# Minibinder designs against a STAS domain-containing protein

Target, a STAS domain-containing protein from Betaproteobacteria: MTSLPASLTLRDAQAVLESLRQSLAADGGEVWRIDASPVTQLDTSALAVLLECSRIAGAAKRKLEIVNAPARMSDLAHLYGVDALLGVEAAEFKPAANVGESKPAEIPTVPILR

Starting binder: SDEAYDEIEEHLEILIKKSKDKKLKKSGKKSLRKFKRKRKKGKLTREDIIKALMMKTSLLPINRAYELMEKNN

Folding the sequences together gives this model.
């Protein structure tokens, strides 16, 4: 899993994108996961970088998954209508989002049956 | 919001000015002009925004190389 740096702005965008391209090339998984939790400074360059990652993953027939997106990143992506494309929608709008994450999520069983 | 559109325009202007690739520079200017025109008319679509953001990534390699040269010189 690849982590974004704390700053993903105009100055950092090229270096971050180059690092992410290399990470995808080295990743043997079916899902390319990018951890966005470290990001504390961002601008629309963050969206540009992530959109490019989405295009690269699609060309490689892989799924892009951005996890732990800060609220500010999700808000910015939503404002421009690219949150679904990037997979950073609020979790309540991704009905199948939990399926691949089995176990660690401590899903107590509902079942019960009451 | 209008702040984020202002930012996209500002960043494209900076990247275009710093680009040393004549072909990319011309493409960037064209893209920026179209974005500004559609924004002024209130006709920006999601596609237009994505194209502008992708133009930013296309300009990045030249901009980063340029910054490194200035920083180290």
């Amino acid at each position: 899993m690849t982590s974004l740096p704390a700053s993903l702005t105009l100055r950092d965008a090229q270096a971050v994108l180059e690092s992410l391209r290399q990470s995808l090339a080295a990743d043997g998984g079916e899902v390319w996961r990018i951890d966005a939790s470290p990001v504390t400074q961002l601008d629309t360059s963050a969206l540009a970088v992530l959109l490019e990652c989405s295009r690269i993953a699609g060309a490689a027939k892989r799924k892009l998954e951005i996890v732990n997106a800060p609220a500010r990143m999700s808000d910015l992506a939503h404002l421009y209508g690219v949150d679904a494309l990037l997979g950073v929608e609020a979790a309540e709008f991704k009905p199948a989002a939990n399926v691949g994450e089995s176990k660690p999520a401590e899903i107590p069983t509902v079942p019960i049956l009451r | 919001s209008d702040e984020a559109y202002d930012e996209i325009e500002e960043h494209l202007e900076i990247l275009i000015k710093k680009s040393k690739d004549k072909k990319l520079k011309k493409s960037g200017k064209k893209s920026l002009r179209k974005f500004k025109r559609k924004r002024k008319k209130g006709k920006l679509t999601r596609e237009d925004i994505i194209k502008a953001l992708m133009m930013k990534t296309s300009l990045l390699p030249i901009n980063r190389a340029y910054e490194l040269m200035e920083k180290n010189n």

All structures and outcomes here were predicted by computation, and none was checked by experiment.

Design 1. K56A lowered predicted affinity relative to the starting binder, which remained the reference (the best design so far). In binder helix 3, K56 had hydrogen-bonded to target T44 and S45. An alanine side chain cannot make those bonds, which probably explained the decrease, although the variant could not be placed reliably on the target.

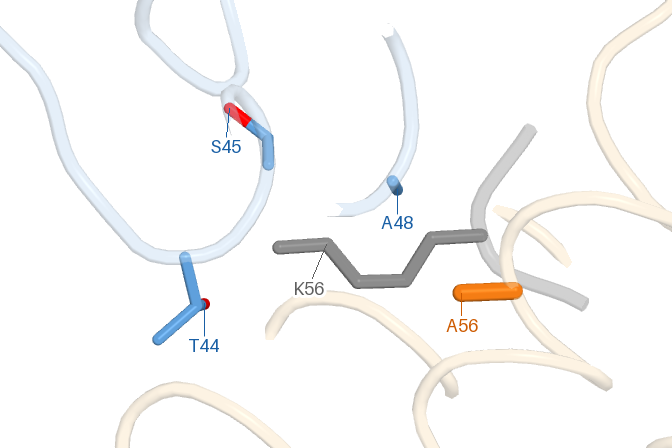
K56A beside target T44, S45 and A48, with the old side chain in gray, the new one in orange and target residues in blue. The close-ups each come from a single predicted structure, whose polar contacts are dashed; the discussion ignores those that don't recur across predictions.

Design 2. With E67D, predicted affinity was essentially unchanged, and the reference was kept. Neither acidic side chain made a lasting target contact from this position in helix 3. Elsewhere, binder R64 came against target E18, while binder L53 lost touch with target L47.

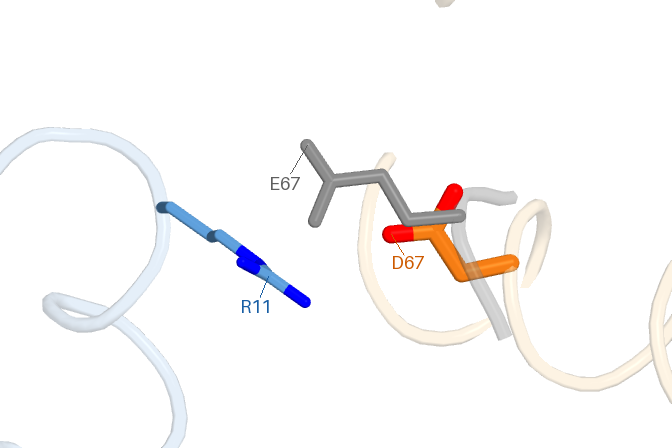
E67D shown with target R11.

Design 3. H11V, in binder helix 1, decreased predicted affinity and was dropped. The histidine had rested against target L10 and D43. A shorter, nonpolar valine may have been a poor match for this mixed hydrophobic and acidic surface, but the modelled complex was too uncertain to show its contacts.

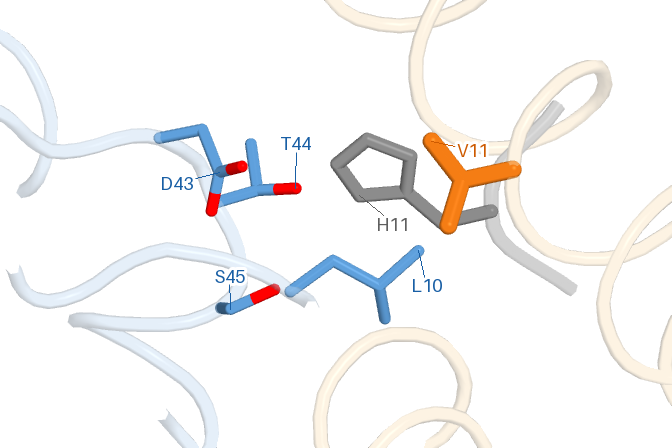
H11V laid onto the earlier design's pose, with target L10, D43, T44 and S45.

Design 4. M54E and L60F together increased predicted affinity, and both entered the reference. Binder M54 had lain against target L51, E52 and R55, whereas glutamate found no stable partner. Binder F60 kept the leucine's contacts with target A13 and Q14 and also reached L17, while binder L53 lost target T44 and L47. The ring's larger hydrophobic surface may have outweighed the losses, though this design could not separate the two replacements.

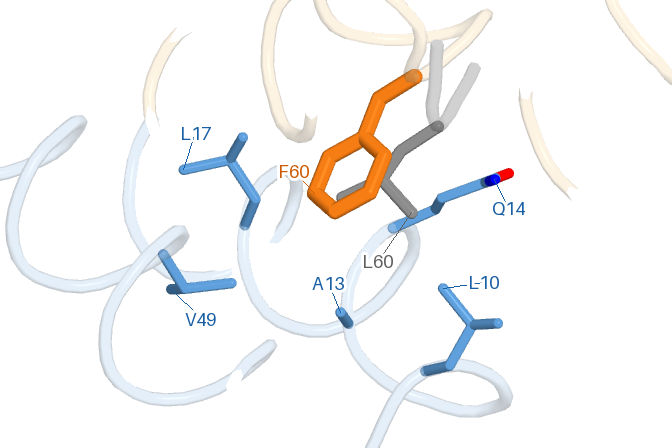
L60F among target L10, A13, Q14, L17 and V49.

Design 5. P61K raised predicted affinity and was carried forward. The proline had touched target Q14; the lysine lay along target L17 and formed a salt bridge with E52, despite the nearby positive charge of target R55. The binder shifted, bringing its F60 against target L10 and S45 and its E67 into a hydrogen bond with target Q14, while its K56 left target A48. Both the salt bridge and the removal of a proline from helix 3 plausibly helped.

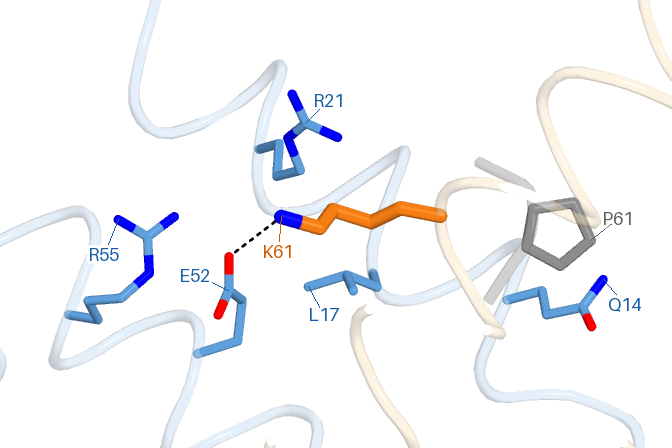
P61K with target Q14, L17, R21, E52 and R55.

Design 6. After T57A, predicted affinity increased, and this design became the reference. Alanine touched target A48 and E52, as threonine had. Binder L53 regained target L47, and binder K56 regained target A48, suggesting that the smaller, helix-favoring residue let helix 3 settle closer to the target.

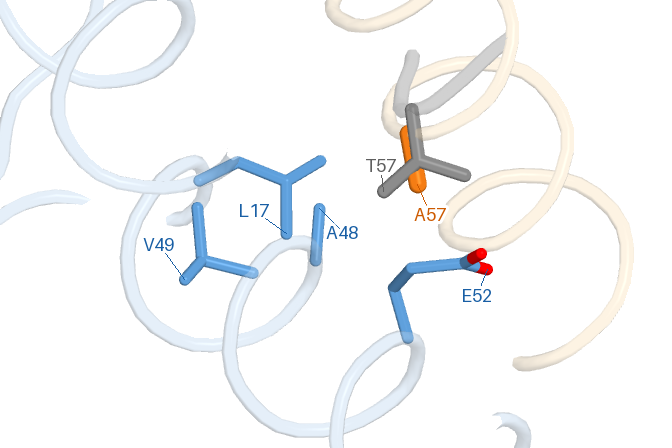
T57A near target L17, A48, V49 and E52.

Design 7. F60E caused a large decrease in predicted affinity and was not kept. The phenylalanine had contacted target L10, A13, Q14, S45, A48 and V49, of which glutamate retained only A13 and Q14. Binder R46 also lost its hydrogen bond to the backbone of target G81. This largely nonpolar patch probably suited an aromatic ring much better than a charge that is costly to remove from water.

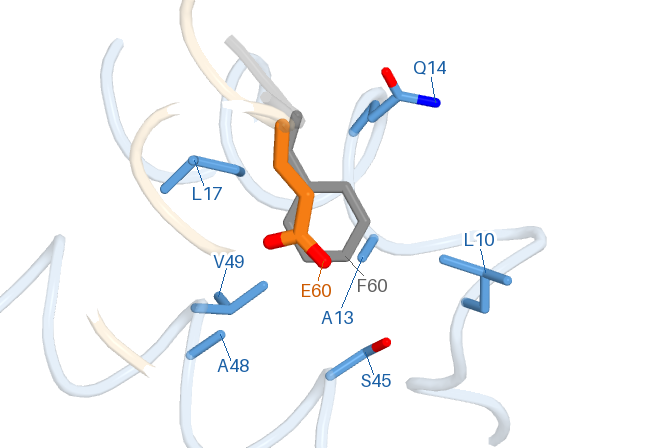
F60E among target L10, A13, Q14, L17, S45, A48 and V49.

Design 8. R64K sharply reduced predicted affinity, so the arginine stayed. Both side chains lay against target Q14 and E18. Around them, binder K61 lost contact with target R21 and binder E67 lost its hydrogen bond to target Q14, although the backbone of binder F60 gained one to that residue. Arginine's broad guanidinium group may have supported this polar network, but the contacts did not fully explain so large an effect.

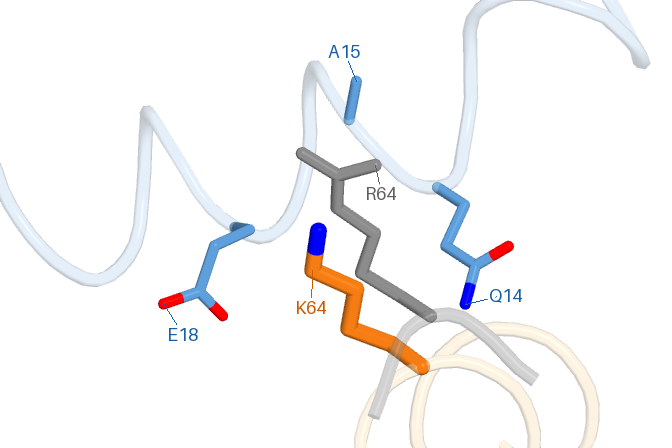
R64K beside target Q14, A15 and E18.

Design 9. H11V, now made in the updated reference, decreased predicted affinity greatly and was discarded. Binder H11 had still been in contact with target L10 and D43, and the valine variant again gave no dependable binding geometry. A decrease in both backgrounds suggested that the gains in helix 3 had not made this histidine dispensable.

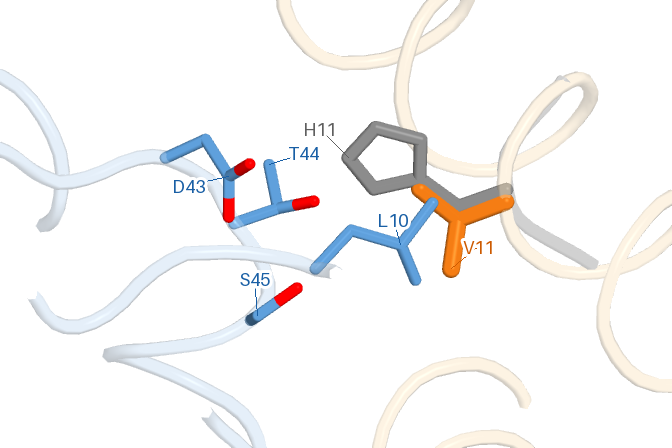
H11V superimposed on the earlier design's pose, near target L10, D43, T44 and S45.

Design 10. E54M increased predicted affinity, returning the original methionine to the reference. Where glutamate had made no persistent contact, methionine again lay across target L51, E52 and R55. Its flexible, uncharged chain likely covered the leucine without repelling target E52. In hindsight, this pointed to L60F as the helpful part of design 4, although the background had since changed.

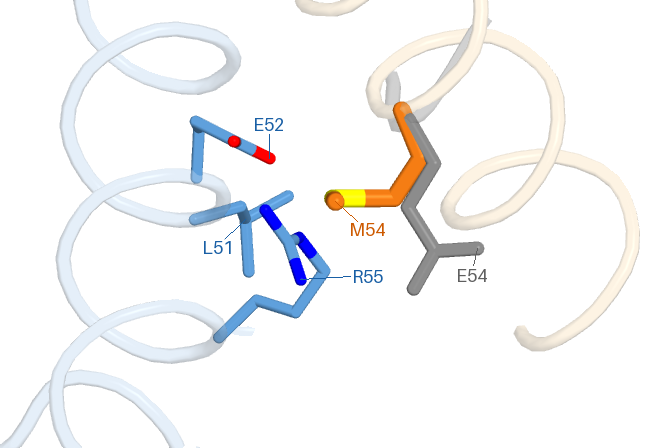
E54M with target L51, E52 and R55.

Design 11. S58Q brought an increase in predicted affinity and joined the reference. The serine in helix 3 had no regular partner on the target, but the longer glutamine hydrogen-bonded to target E52. In helix 1, binder K18 also gained a hydrogen bond to target Q14. The extra reach of a neutral hydrogen-bond donor seemed to suit the acidic target residue.

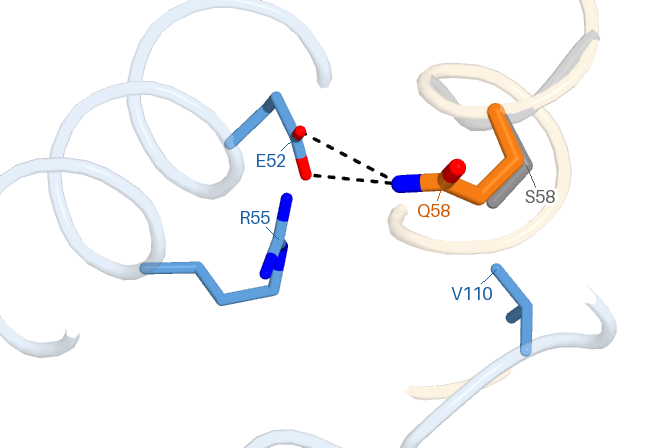
S58Q with target E52, R55 and V110, the old binder laid onto the new pose.

Design 12. The pair M54W and N63L left predicted affinity about level, and neither was adopted. Tryptophan kept the methionine's contact with target R55 but not those with L51 and E52. Leucine rested on target Q14, which the asparagine had only grazed. Binder R64 also reached target A15, while binder K18 lost its bond to target Q14. Gains and losses may have cancelled, or both replacements may have mattered little.

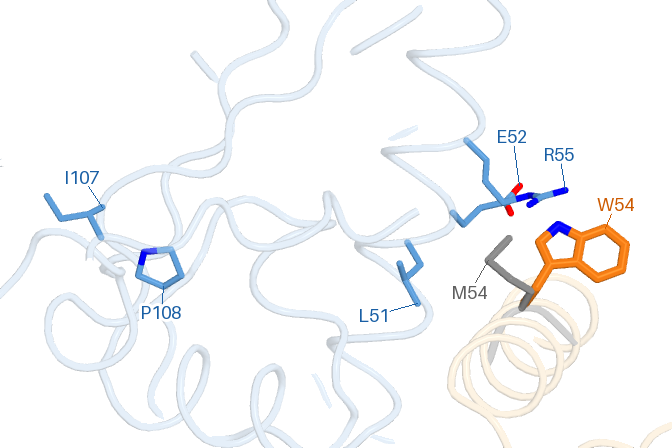
M54W with target L51, E52, R55, I107 and P108.

Design 13. When F60E was combined with R64E, predicted affinity fell steeply, and the reference stood. Binder position 60 kept target Q14 but lost L10, A13 and S45. Binder E64 still touched target Q14 and E18, now setting one acid beside another, and binder E67 lost its bond to target Q14. Since F60E alone had already been very damaging, the share due to R64E was unclear.

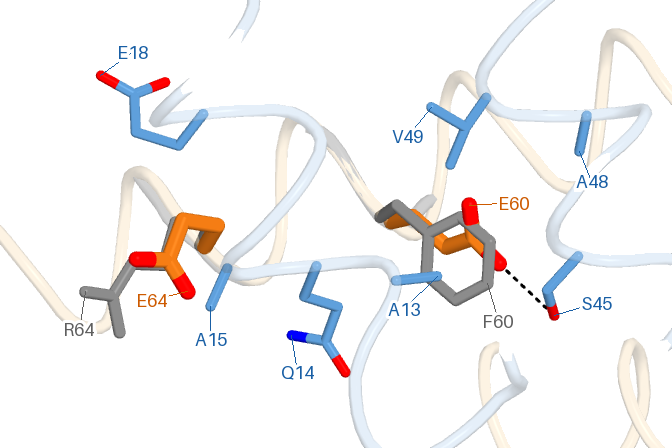
F60E and R64E with target A13, Q14, A15, E18, S45, A48 and V49.

Design 14. E7K, in helix 1, strongly decreased predicted affinity and was rejected. Although close to the like-charged target D43, binder E7 had hydrogen-bonded to both the backbone and the side chain of target T44. Lysine lost these bonds and merely brushed target Y80. Binder Y5 also came away from target Y80, and binder I8 from target T44. Accepting hydrogen bonds apparently mattered more here than complementing the neighboring charge.

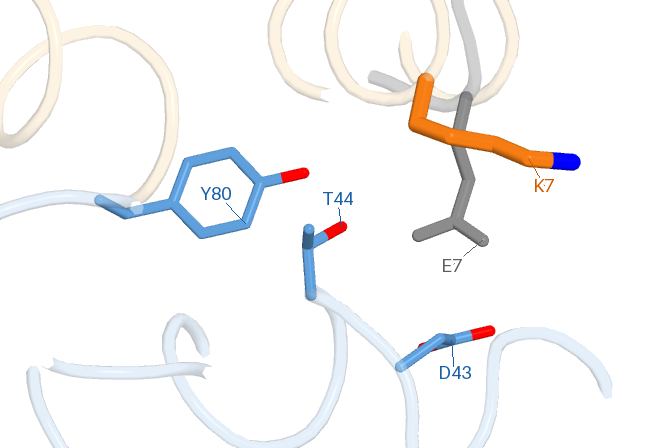
E7K near target D43, T44 and Y80.

Design 15. A57W produced a large drop in predicted affinity, so alanine was retained. Binder A57 had sat against target A48 and E52, and no trustworthy arrangement of the complex emerged with tryptophan. There was probably too little room between the helices for an indole ring.

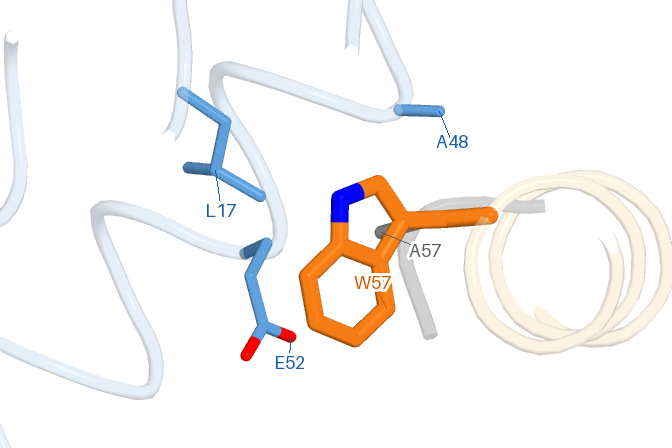
A57W with target L17, A48 and E52.

Design 16. With A57N, predicted affinity decreased greatly, and the reference was unchanged. Asparagine kept the contacts with target A48 and E52 and added a hydrogen bond to the A48 backbone. However, binder L53 lost target L47, binder M54 lost target E52, and binder K18 lost its bond to target Q14. Alongside the threonine and tryptophan results, this suggested that small size was worth more at position 57 than an extra bond.

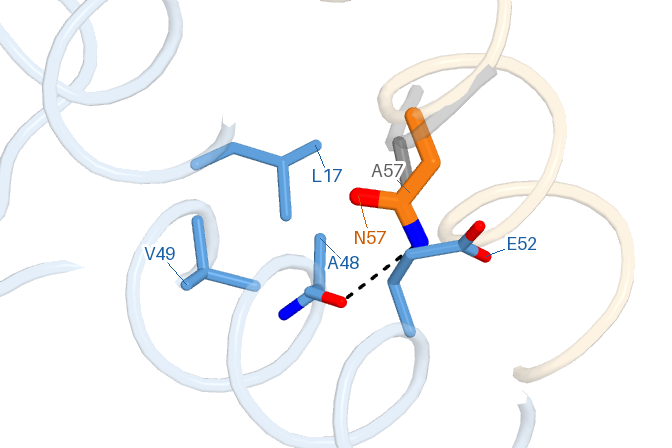
A57N beside target L17, A48, V49 and E52.

Design 17. R46K together with L53M lowered predicted affinity, and neither was carried forward. Lysine preserved the arginine's hydrogen bond to the backbone of target G81. Methionine kept the leucine's contacts with target L47, A48 and L51 and extended to T44 and Y80. These contacts did not explain the decrease, which could not be assigned to either replacement alone.

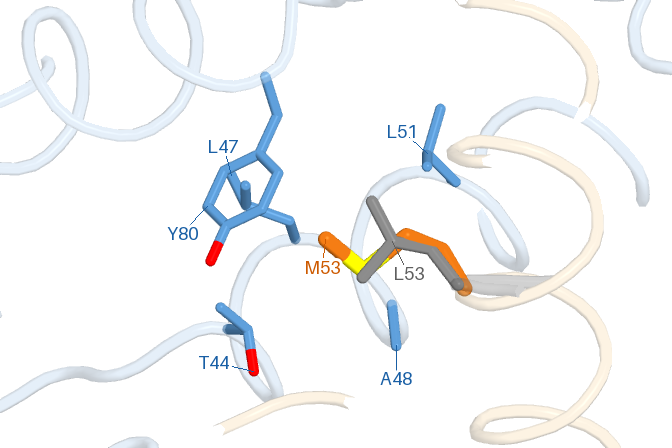
L53M among target T44, L47, A48, L51 and Y80.

Design 18. R46L led to a large decrease in predicted affinity and was set aside. Binder R46 had hydrogen-bonded to the backbone of G81 in a target loop, which a leucine side chain cannot do. The binder was modelled in a different orientation, with its L46 against target A13, Q14, L17, A48 and V49, roughly the patch that binder F60 had occupied. The polar contact may therefore have helped to orient helix 3.

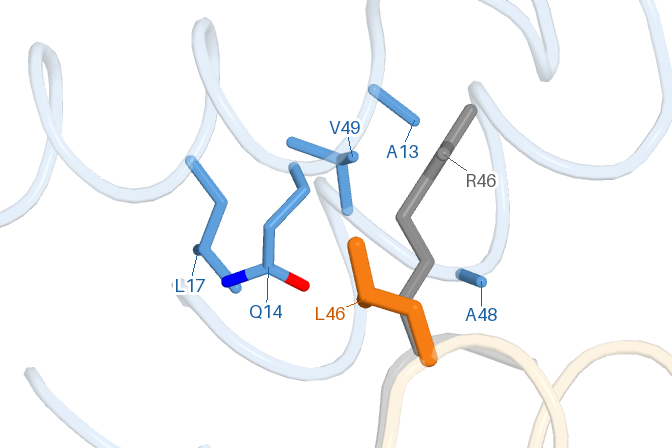
R46L with target A13, Q14, L17, A48 and V49, the old binder laid onto the new pose.

The best design overall was design 11, which differed from the start by T57A, S58Q, L60F and P61K. Its predicted affinity was much higher than that of the starting binder, and its interface was modelled with confidence.

Final binder: SDEAYDEIEEHLEILIKKSKDKKLKKSGKKSLRKFKRKRKKGKLTREDIIKALMMKAQLFKINRAYELMEKNN

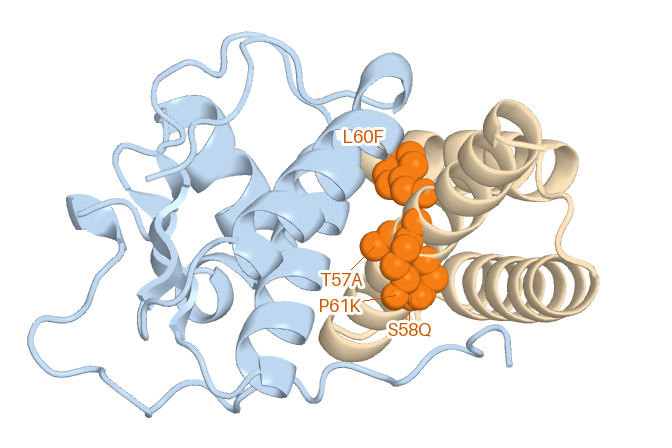
The whole final complex, with the target in pale blue, the binder in pale orange and side chains that differ from the start as orange spheres.

Against this target, the predictions favored a closely seated helix 3 with nonpolar side chains at the center of its contact face. These were an aromatic ring at binder position 60 against target L10, A13, Q14 and S45, a small alanine at 57 opposite target A48, and methionine rather than glutamate at 54 over target L51. Binder I49, I50 and L53 continued this face toward target Y80, V82 and L47, though none was tested alone.

Around that center, the predictions favored long polar side chains on the binder: glutamine at 58 and lysine at 61 for target E52, lysine at 56 for target T44 and S45, arginine at 64 for target Q14 and E18, and arginine at 46 for the backbone of target G81. In helix 1, they favored glutamate at 7 to bond with target T44 and histidine at 11 against target L10 and D43. They argued for avoiding an acid at binder position 60, side chains larger than alanine at 57, a charge reversal at 7, nonpolar replacements at 11, 46 or 56, and even the conservative change to lysine at 64.